# A nanobody against a Flammeovirgaceae DUF1573 protein

The target was a DUF1573 domain-containing protein from Flammeovirgaceae.

Target sequence: MKIITKYILLFSLFLLTSLSHAQENEEDWQELSIQDGVEFVWMKTSSKISGNLNVVIKVKNTNPYKVFVAFEPTFICSEDKEENQPKEEIYLEADTEPSLHSFRVCTLENEPSVELKNLIIRKEN

Starting nanobody, numbered sequentially like the target: QVQLVESGGGLVQPGGSLRLSCAASGSDLDLFNMGWYRQAPGKQRELVAHIIDDRFIYYADSVKGRFTISRDNAKNTVYLQMNSLKPEDTAVYYCNEARRITIHGGGITVGGYASWGQGTQVTVSS

The predicted pose of the binder on its target:
């Protein structure tokens, strides 16, 4: 009985670790925008070294055609503190993997939010 | 101010293995966006692998299935395990830390300030 309990605890710990990685890839995403068949989601991560924040924006083209996408991400770190980033411009094929856009923004703030300014989505050929 | 020091390069036979290390030090360490690049003589520096935090991993097609990027946050170190080495893997390998990165079909764009190591030589030869 103690050996079986030990295996159950070890197996449960391994499964929790695996589920956490999968859930972080799938369940940590927050919807940001859906426009013209292009889906924008984002998530935050914190540095395991400093506790500072990183934001990842995922952009997925669900159209059956190639698109050009341009946007200016703006990060609201706290109250009236904003951190703007240079414009992102990218071409997304119909059957390609989503793009990932990673930004080290906001220091020591706990609750960033994301806005997309000057969003352009254009069908290409 | 991030300083990066690569190590673990050397001479190895085809089919052999090496493990590269990239030790980071300095102030303002966050290490969100870490990568390995390589440059053969007379060629452009090319992407090998990138890791965002400990969650998102990207490999160049030429190394998929043979190379593995990983990180040890307690040691501020990023690794590149290189297996099944080929003569075309011969290059100086550089690690990098970037404040901004974009991963999209077939490529990576590094933006903002990026820190680079001095490089470590990998030579795959009979």
């Amino acid at each position: 009985m103690k050996i079986i309990t030990k295996y159950i605890l070890l197996f449960s710990l391994f499964l929790l670790t695996s589920l956490s990685h999968a859930q972080e890839n799938e369940e940590d995403w927050q919807e940001l925008s859906i426009q013209d068949g292009v889906e924008f989601v984002w998530m935050k991560t914190s540095s395991k070294i400093s506790g500072n924040l990183n934001v990842v924006i995922k952009v997925k083209n669900t159209n059956p055609y190639k698109v050009f996408v341009a946007f200016e991400p703006t990060f609201i770190c706290s109250e009236d503190k904003e951190e703007n980033q240079p414009k992102e411009e990218i071409y997304l094929e119909a059957d390609t993997e989503p793009s990932l856009h990673s930004f080290r923004v906001c220091t020591l703030e706990n609750e960033p939010s994301v806005e997309l300014k000057n969003l352009i989505i254009r069908k290409e050929n | 101010q991030v300083q990066l020091v690569e190590s673990g390069g050397g001479l190895v036979q085809p089919g052999g293995s090496l493990r590269l290390s990239c030790a980071a030090s300095g102030s303002d360490l966050d290490l969100f966006n870490m990568g390995w690049y390589r440059q053969a003589p007379g060629k452009q520096r090319e992407l090998v692998a990138h890791i965002i935090d400990d969650r998102f991993i990207y490999y160049a097609d030429s190394v998929k299935g043979r190379f593995t990027i990983s990180r040890d946050n307690a040691k501020n170190t990023v690794y590149l395990q290189m297996n099944s080495l080929k003569p075309e893997d011969t290059a100086v390998y550089y690690c990098n830390e970037a404040r901004r990165i974009t991963i999209h079909g077939g490529g990576i764009t590094v933006g903002g300030y990026a820190s680079w190591g001095q490089g470590t030589q990998v030579t795959v030869s009979s």

All structures and effects described here came from computation, and none was measured in an experiment.

## Contacts along the target strand around S102

The first round combined N33D and R100T, and predicted affinity decreased. D33 kept the hydrogen bond to target S102. The binder's R100 had lain against target P86 and F103 and formed a salt bridge with E88, whereas the short threonine only grazed S102. Binder R99 also lost its backbone hydrogen bond to target R104. The starting design remained the parent.

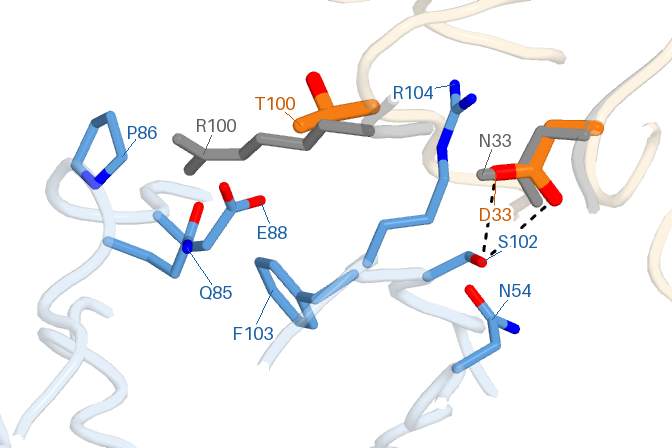
R100T and N33D near target E88, S102 and F103, with old side chains in gray, new ones in orange and target residues in blue. These views use one predicted model apiece and draw its polar contacts as dashes; the discussion ignores those that don't recur across predictions.

R100L, made alone, was predicted to be damaging. Leucine preserved the contact with target F103 but not those with P86 and E88. Together with the threonine variant, this suggested that the site suited arginine's long reach, and perhaps its charge.

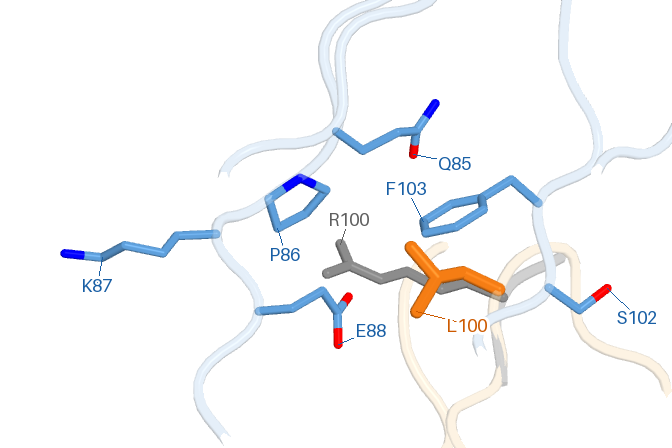
R100L beside target P86, E88 and F103.

With I101V, predicted affinity increased. Both residues made the same backbone hydrogen bond to target S102, so local contacts did not explain the gain. Elsewhere, binder D53 acquired a hydrogen bond to target T45, and binder H104 one to the backbone of target Y91. This variant became the parent.

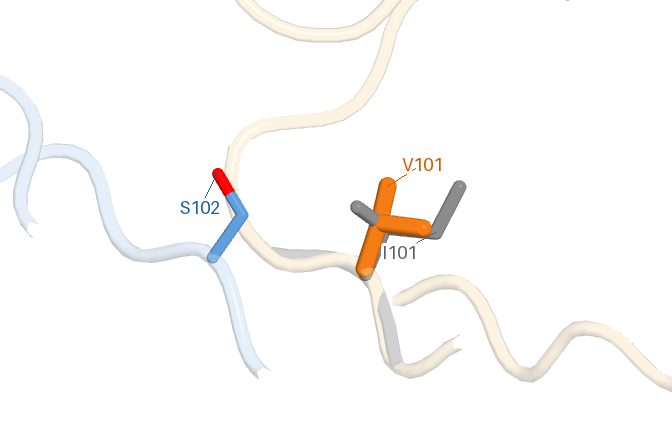
I101V next to target S102.

## The face around target T45 and N54, and its surroundings

D53L was predicted to be advantageous and was carried forward. The aspartate had touched target T45 and formed a hydrogen bond with it. Leucine gave up that bond but rested against both T45 and N54. Covering these residues with a nonpolar side chain may have been more favorable than partly burying a carboxylate, which is costly to strip of water.

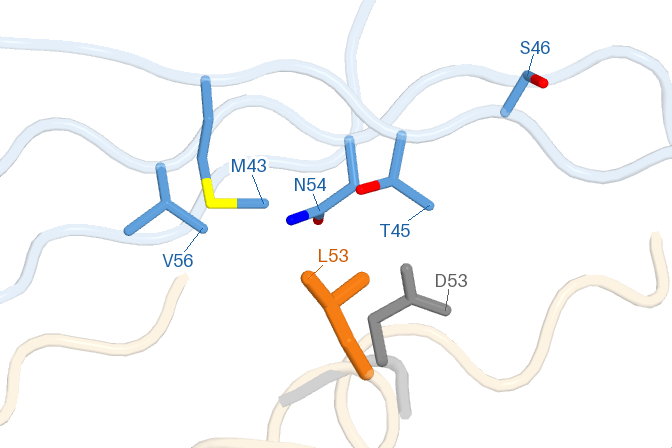
D53L among target M43, T45 and N54.

Predicted affinity fell sharply with F32Y. The binder's phenylalanine had nestled among target T45, S46, S47, N52, L53, N54 and R104, and tyrosine retained only T45. The site apparently had no room, or no suitable partner, for the added hydroxyl.

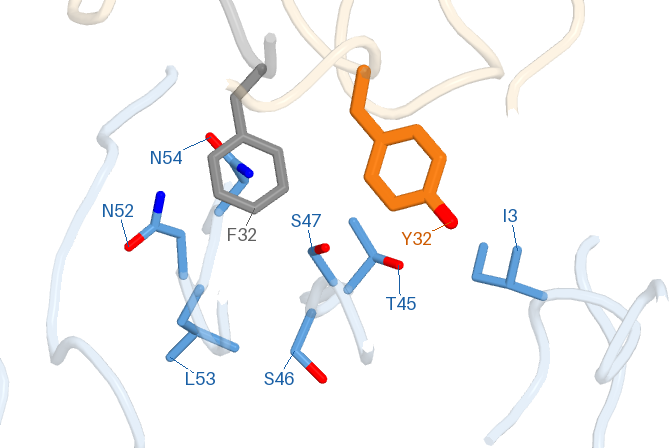
F32Y with target T45 to S47 and N52 to N54.

The next round paired L29F with R99Y and was predicted to be damaging. Binder L29 had touched target I49 and made a backbone hydrogen bond to S47, while phenylalanine found no lasting contact. Y99 kept the backbone bond and the packing with target R104 and removed a close pair of positive charges, but binder D30 lost its salt bridge to that arginine. The effects of the two substitutions could not be separated.

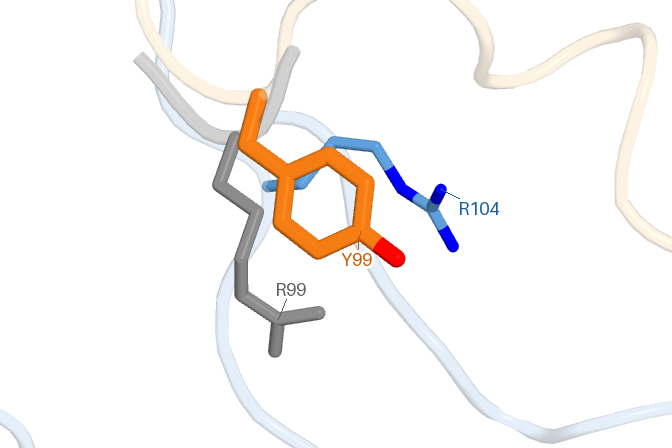
R99Y beside target R104.

L53F together with I103R brought a large decrease in predicted affinity. The ring at binder position 53 touched target M43 and T45, giving up the leucine's contact with N54. R103 kept the backbone bond to target L100, leaned against that residue and added a salt bridge with target E97. Despite the new ion pair, one or both of the larger side chains presumably fitted poorly.

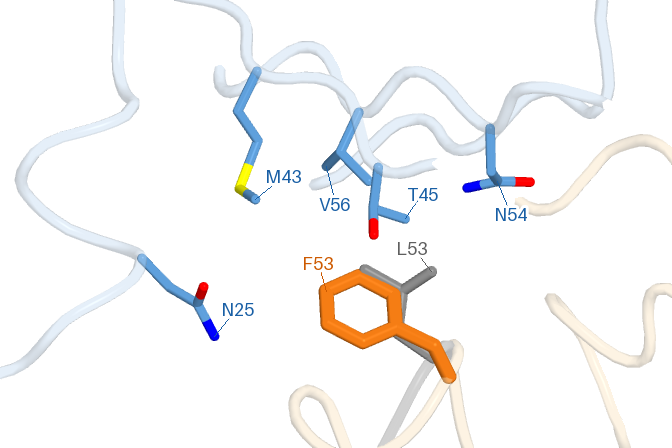
L53F near target M43, T45 and N54.

L29A lowered predicted affinity. Alanine only brushed target I49 and lacked the backbone bond to S47, and the neighboring binder residues D28 and D30 both lost hydrogen bonds to target N52. Leucine may therefore have helped to position the whole CDR1 loop.

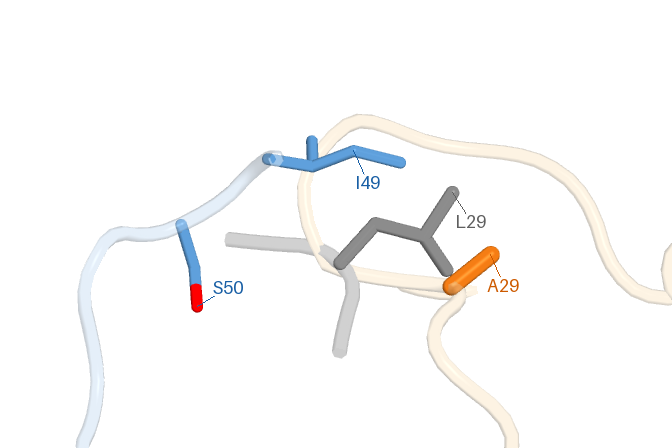
L29A near target I49 and S50.

I103L was predicted to be tolerated, leaving affinity about unchanged. Leucine maintained the backbone hydrogen bond to target L100 and added packing against it. Such a main-chain bond could plausibly form with either isomer, and the parent kept its isoleucine.

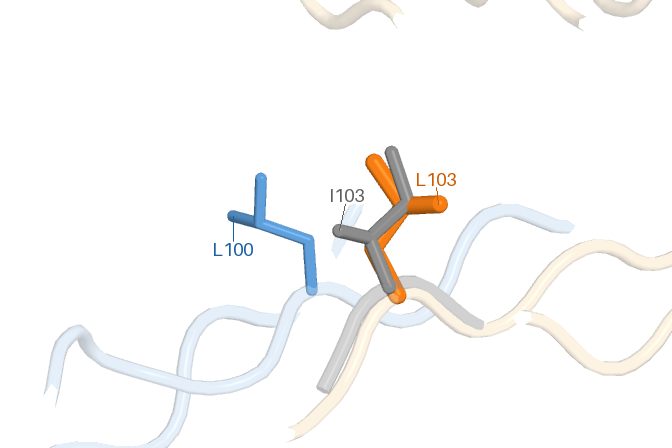
I103L alongside target L100.

The double substitution F32V and F56V was predicted to be severely damaging. In the parent, binder F32 filled the site around target S47 and N54, and binder F56 lay against target W29 and L100. With two valines, no reliable binding arrangement emerged, so new contacts could not be assigned. The loss of so much nonpolar surface was a likely cause, although the share of each ring was unknown.

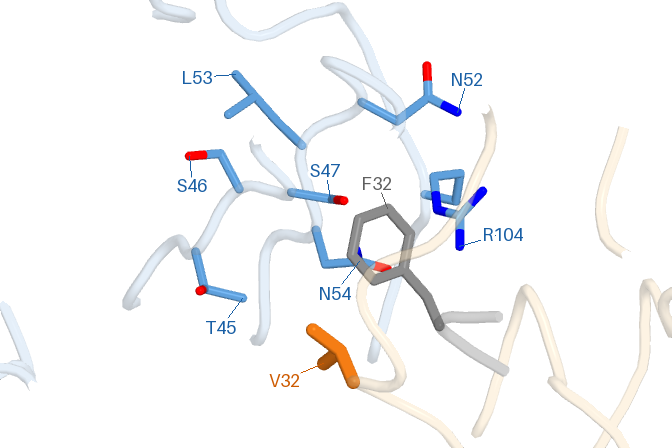
F32V with target S46, S47, N52 and N54.

I52H also caused a steep drop in predicted affinity. The binder's isoleucine had sat against target S102, which histidine scarcely reached, and binder D30 lost its bonds to target N52 and R104. A flat, polar ring seemed a poor replacement for a branched aliphatic group here, with effects that spread into CDR1.

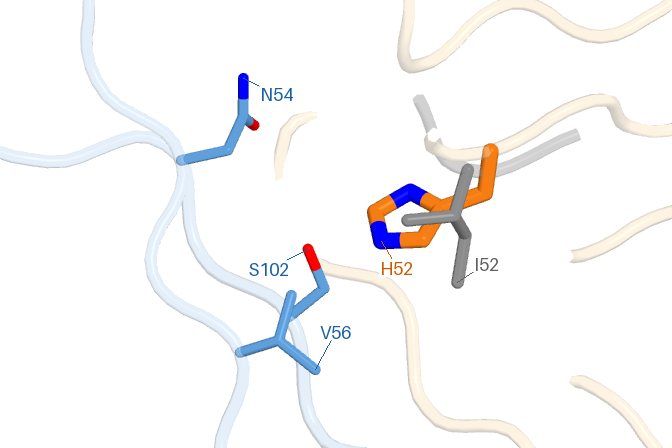
I52H near target N54, V56 and S102.

## CDR3 near target L92 to S99, and the CDR1 contacts

H104Y and G105P, introduced together, raised predicted affinity and gave the new parent. Binder H104 had contacted target I90 and S99 and bonded to the backbone of Y91, whereas tyrosine made only a glancing contact with S99. Glycine had offered no stable contact, but proline settled against target L92, T96 and E97. Proline may have added surface while stiffening a glycine-rich loop, though neither substitution was tested alone.

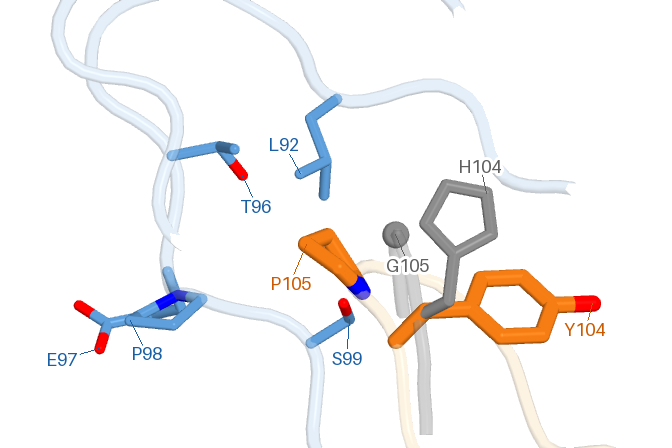
H104Y and G105P near target L92, T96, E97 and S99, with the old binder superimposed on the new pose.

Combining F32E with V101H was predicted to be highly damaging. Glutamate formed hydrogen bonds to target S47 and the backbone of K48, but of the ring's packing partners it kept only S47 and N54. Binder H101 retained the backbone bond to target S102. The nanobody moved on the target, and binder R55 lost its salt bridge with target D28. The result was consistent with a preference for phenylalanine at position 32, although the histidine may have contributed.

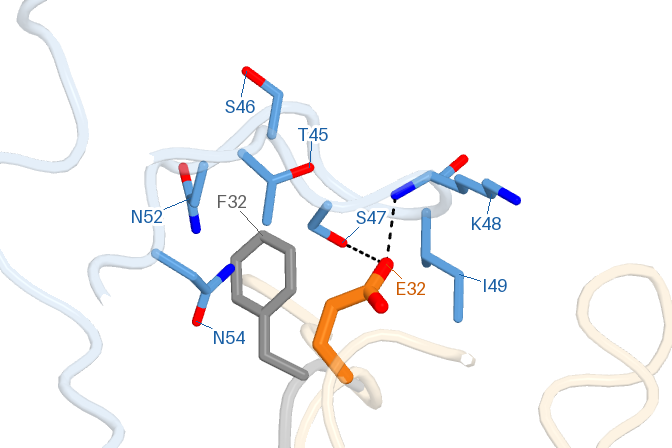
F32E among target S47, K48, N52 and N54.

Predicted affinity decreased when D28W was paired with P105M. The binder's D28 had made a hydrogen bond to target N52 and a salt bridge with R104, which tryptophan exchanged for packing against I49 and S50. Methionine touched target T96 but lost proline's contacts with L92 and E97, and the binder changed position. Larger hydrophobic groups apparently did not make up for the specific interactions they displaced.

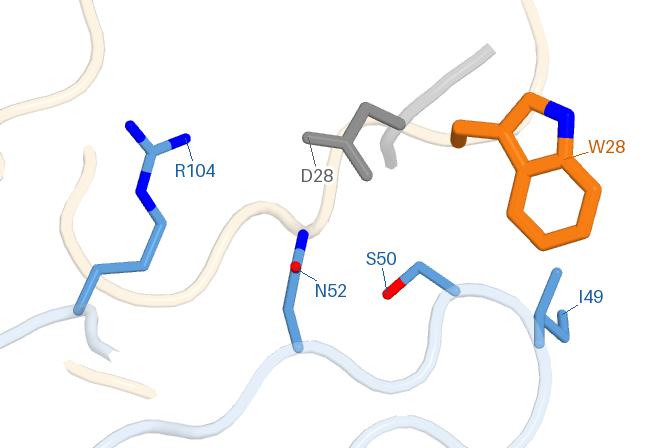
D28W near target I49, S50, N52 and R104.

Y104D was predicted to be damaging, even though aspartate sat more closely against target S99 than tyrosine had. Binder P105 lost its contact with target L92, and binder R100 its contact with Q85. The tyrosine may have supported the shape of the loop, or a negative charge may have been unwelcome near target E97.

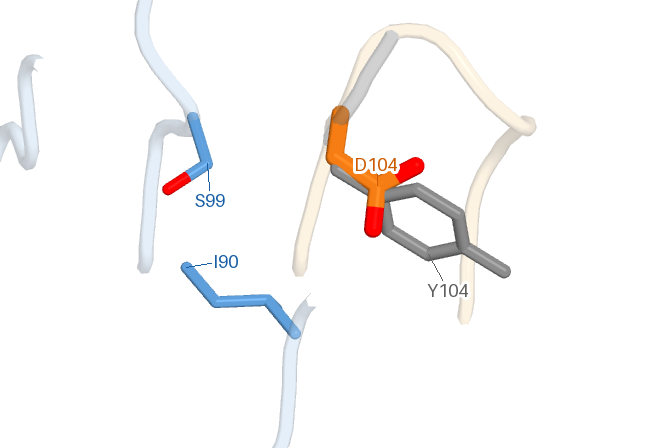
Y104D beside target I90 and S99.

A round joining V101F and P105R reduced predicted affinity greatly. The backbone bond from binder position 101 to target S102 survived, but arginine only skimmed target T96 and E97, left L92 uncovered and formed no salt bridge. The binder again took up a different position. Bulk at 101, the loss of proline's compact ring, or both could have been responsible.

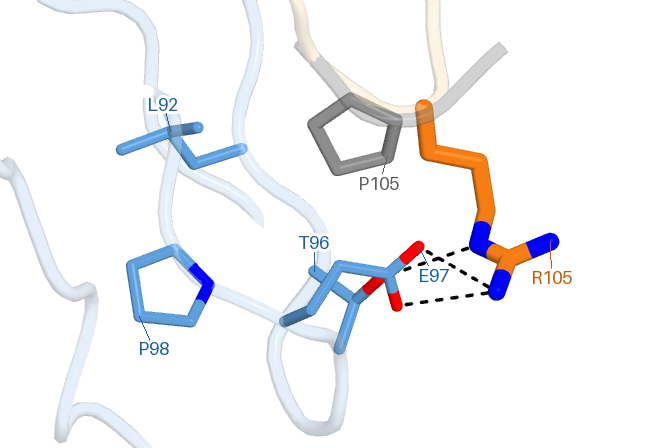
P105R near target L92, T96 and E97.

## Polar contacts of CDR1 and CDR2

L29S with R55F was predicted to be damaging. Binder L29 touched the target only lightly in this parent, and serine did much the same. Binder R55 had lain against target E24 and formed a salt bridge with target D28, while phenylalanine held no persistent contact. This acidic patch probably favored a cation, although the serine could also have unsettled CDR1.

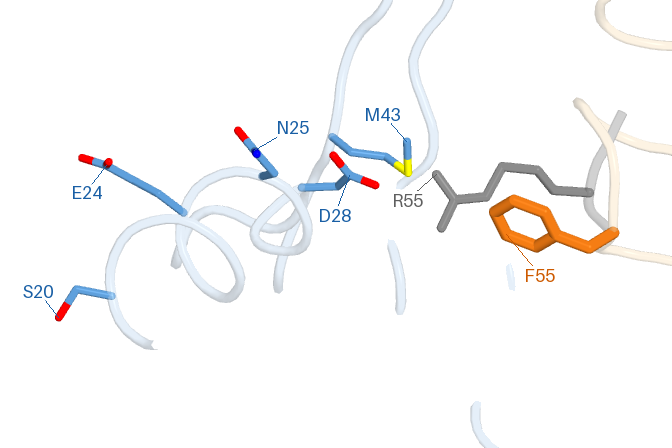
R55F near target E24, N25 and D28.

With N33G, predicted affinity decreased. The binder's asparagine had made hydrogen bonds to target N54 and S102, and glycine made neither. The binder shifted, and its F32 slid away from target T45, S46 and S47 toward S102 and F103. N33 thus appeared to help hold the adjacent ring in place.

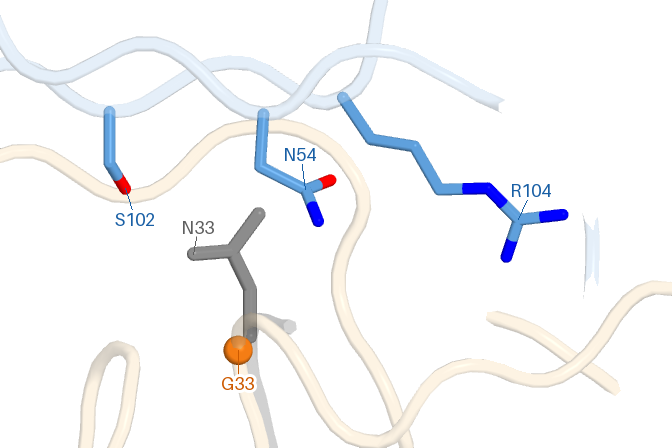
N33G with target N54, S102 and R104.

## The complete interface

The best design carried D53L, I101V, H104Y and G105P. Its predicted affinity was far higher than that of the starting nanobody, and its interface was modelled with confidence.

Its sequence: QVQLVESGGGLVQPGGSLRLSCAASGSDLDLFNMGWYRQAPGKQRELVAHIILDRFIYYADSVKGRFTISRDNAKNTVYLQMNSLKPEDTAVYYCNEARRVTIYPGGITVGGYASWGQGTQVTVSS

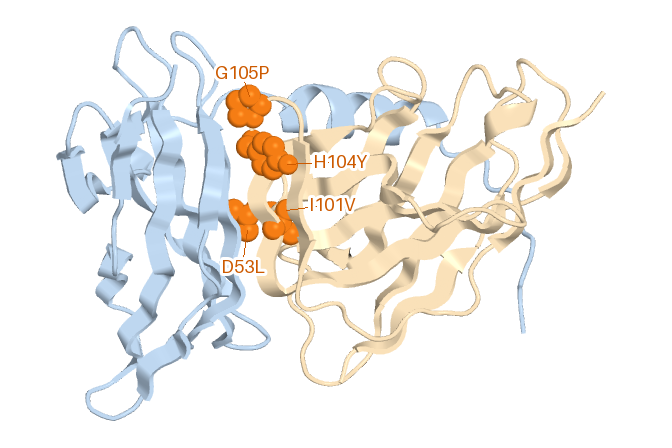
The whole final complex, with the target in pale blue, the binder in pale orange and side chains that differ from the start as orange spheres.

The predictions favored a binder whose CDR3 backbone paired with the target strand, through binder positions 99, 101 and 103 to target R104, S102 and L100, while binder T102 bonded to target E88 and H101. Along this stretch they favored arginine at binder position 100, a small valine at 101 and either isoleucine or leucine at 103. Tyrosine and proline at 104 and 105 suited the region from target L92 to S99.

On the adjoining face, the broadest contact came from binder F32, among target T45 to S47 and N52 to N54. Aliphatic side chains were preferred at binder positions 29, 52 and 53, and binder F56 covered target W29, V56 and L100. The favored polar partners were binder D28 and D30 for target N52 and R104, binder N33 for target N54 and S102, and binder R55 for target D28.

The predictions argued against replacing F32, even with tyrosine, and against histidine at 52, glycine at 33, shorter side chains at 100 and aspartate at 104. Bulky residues at 101 and long ones at 105 also appeared unfavorable, though they were tested only alongside other substitutions.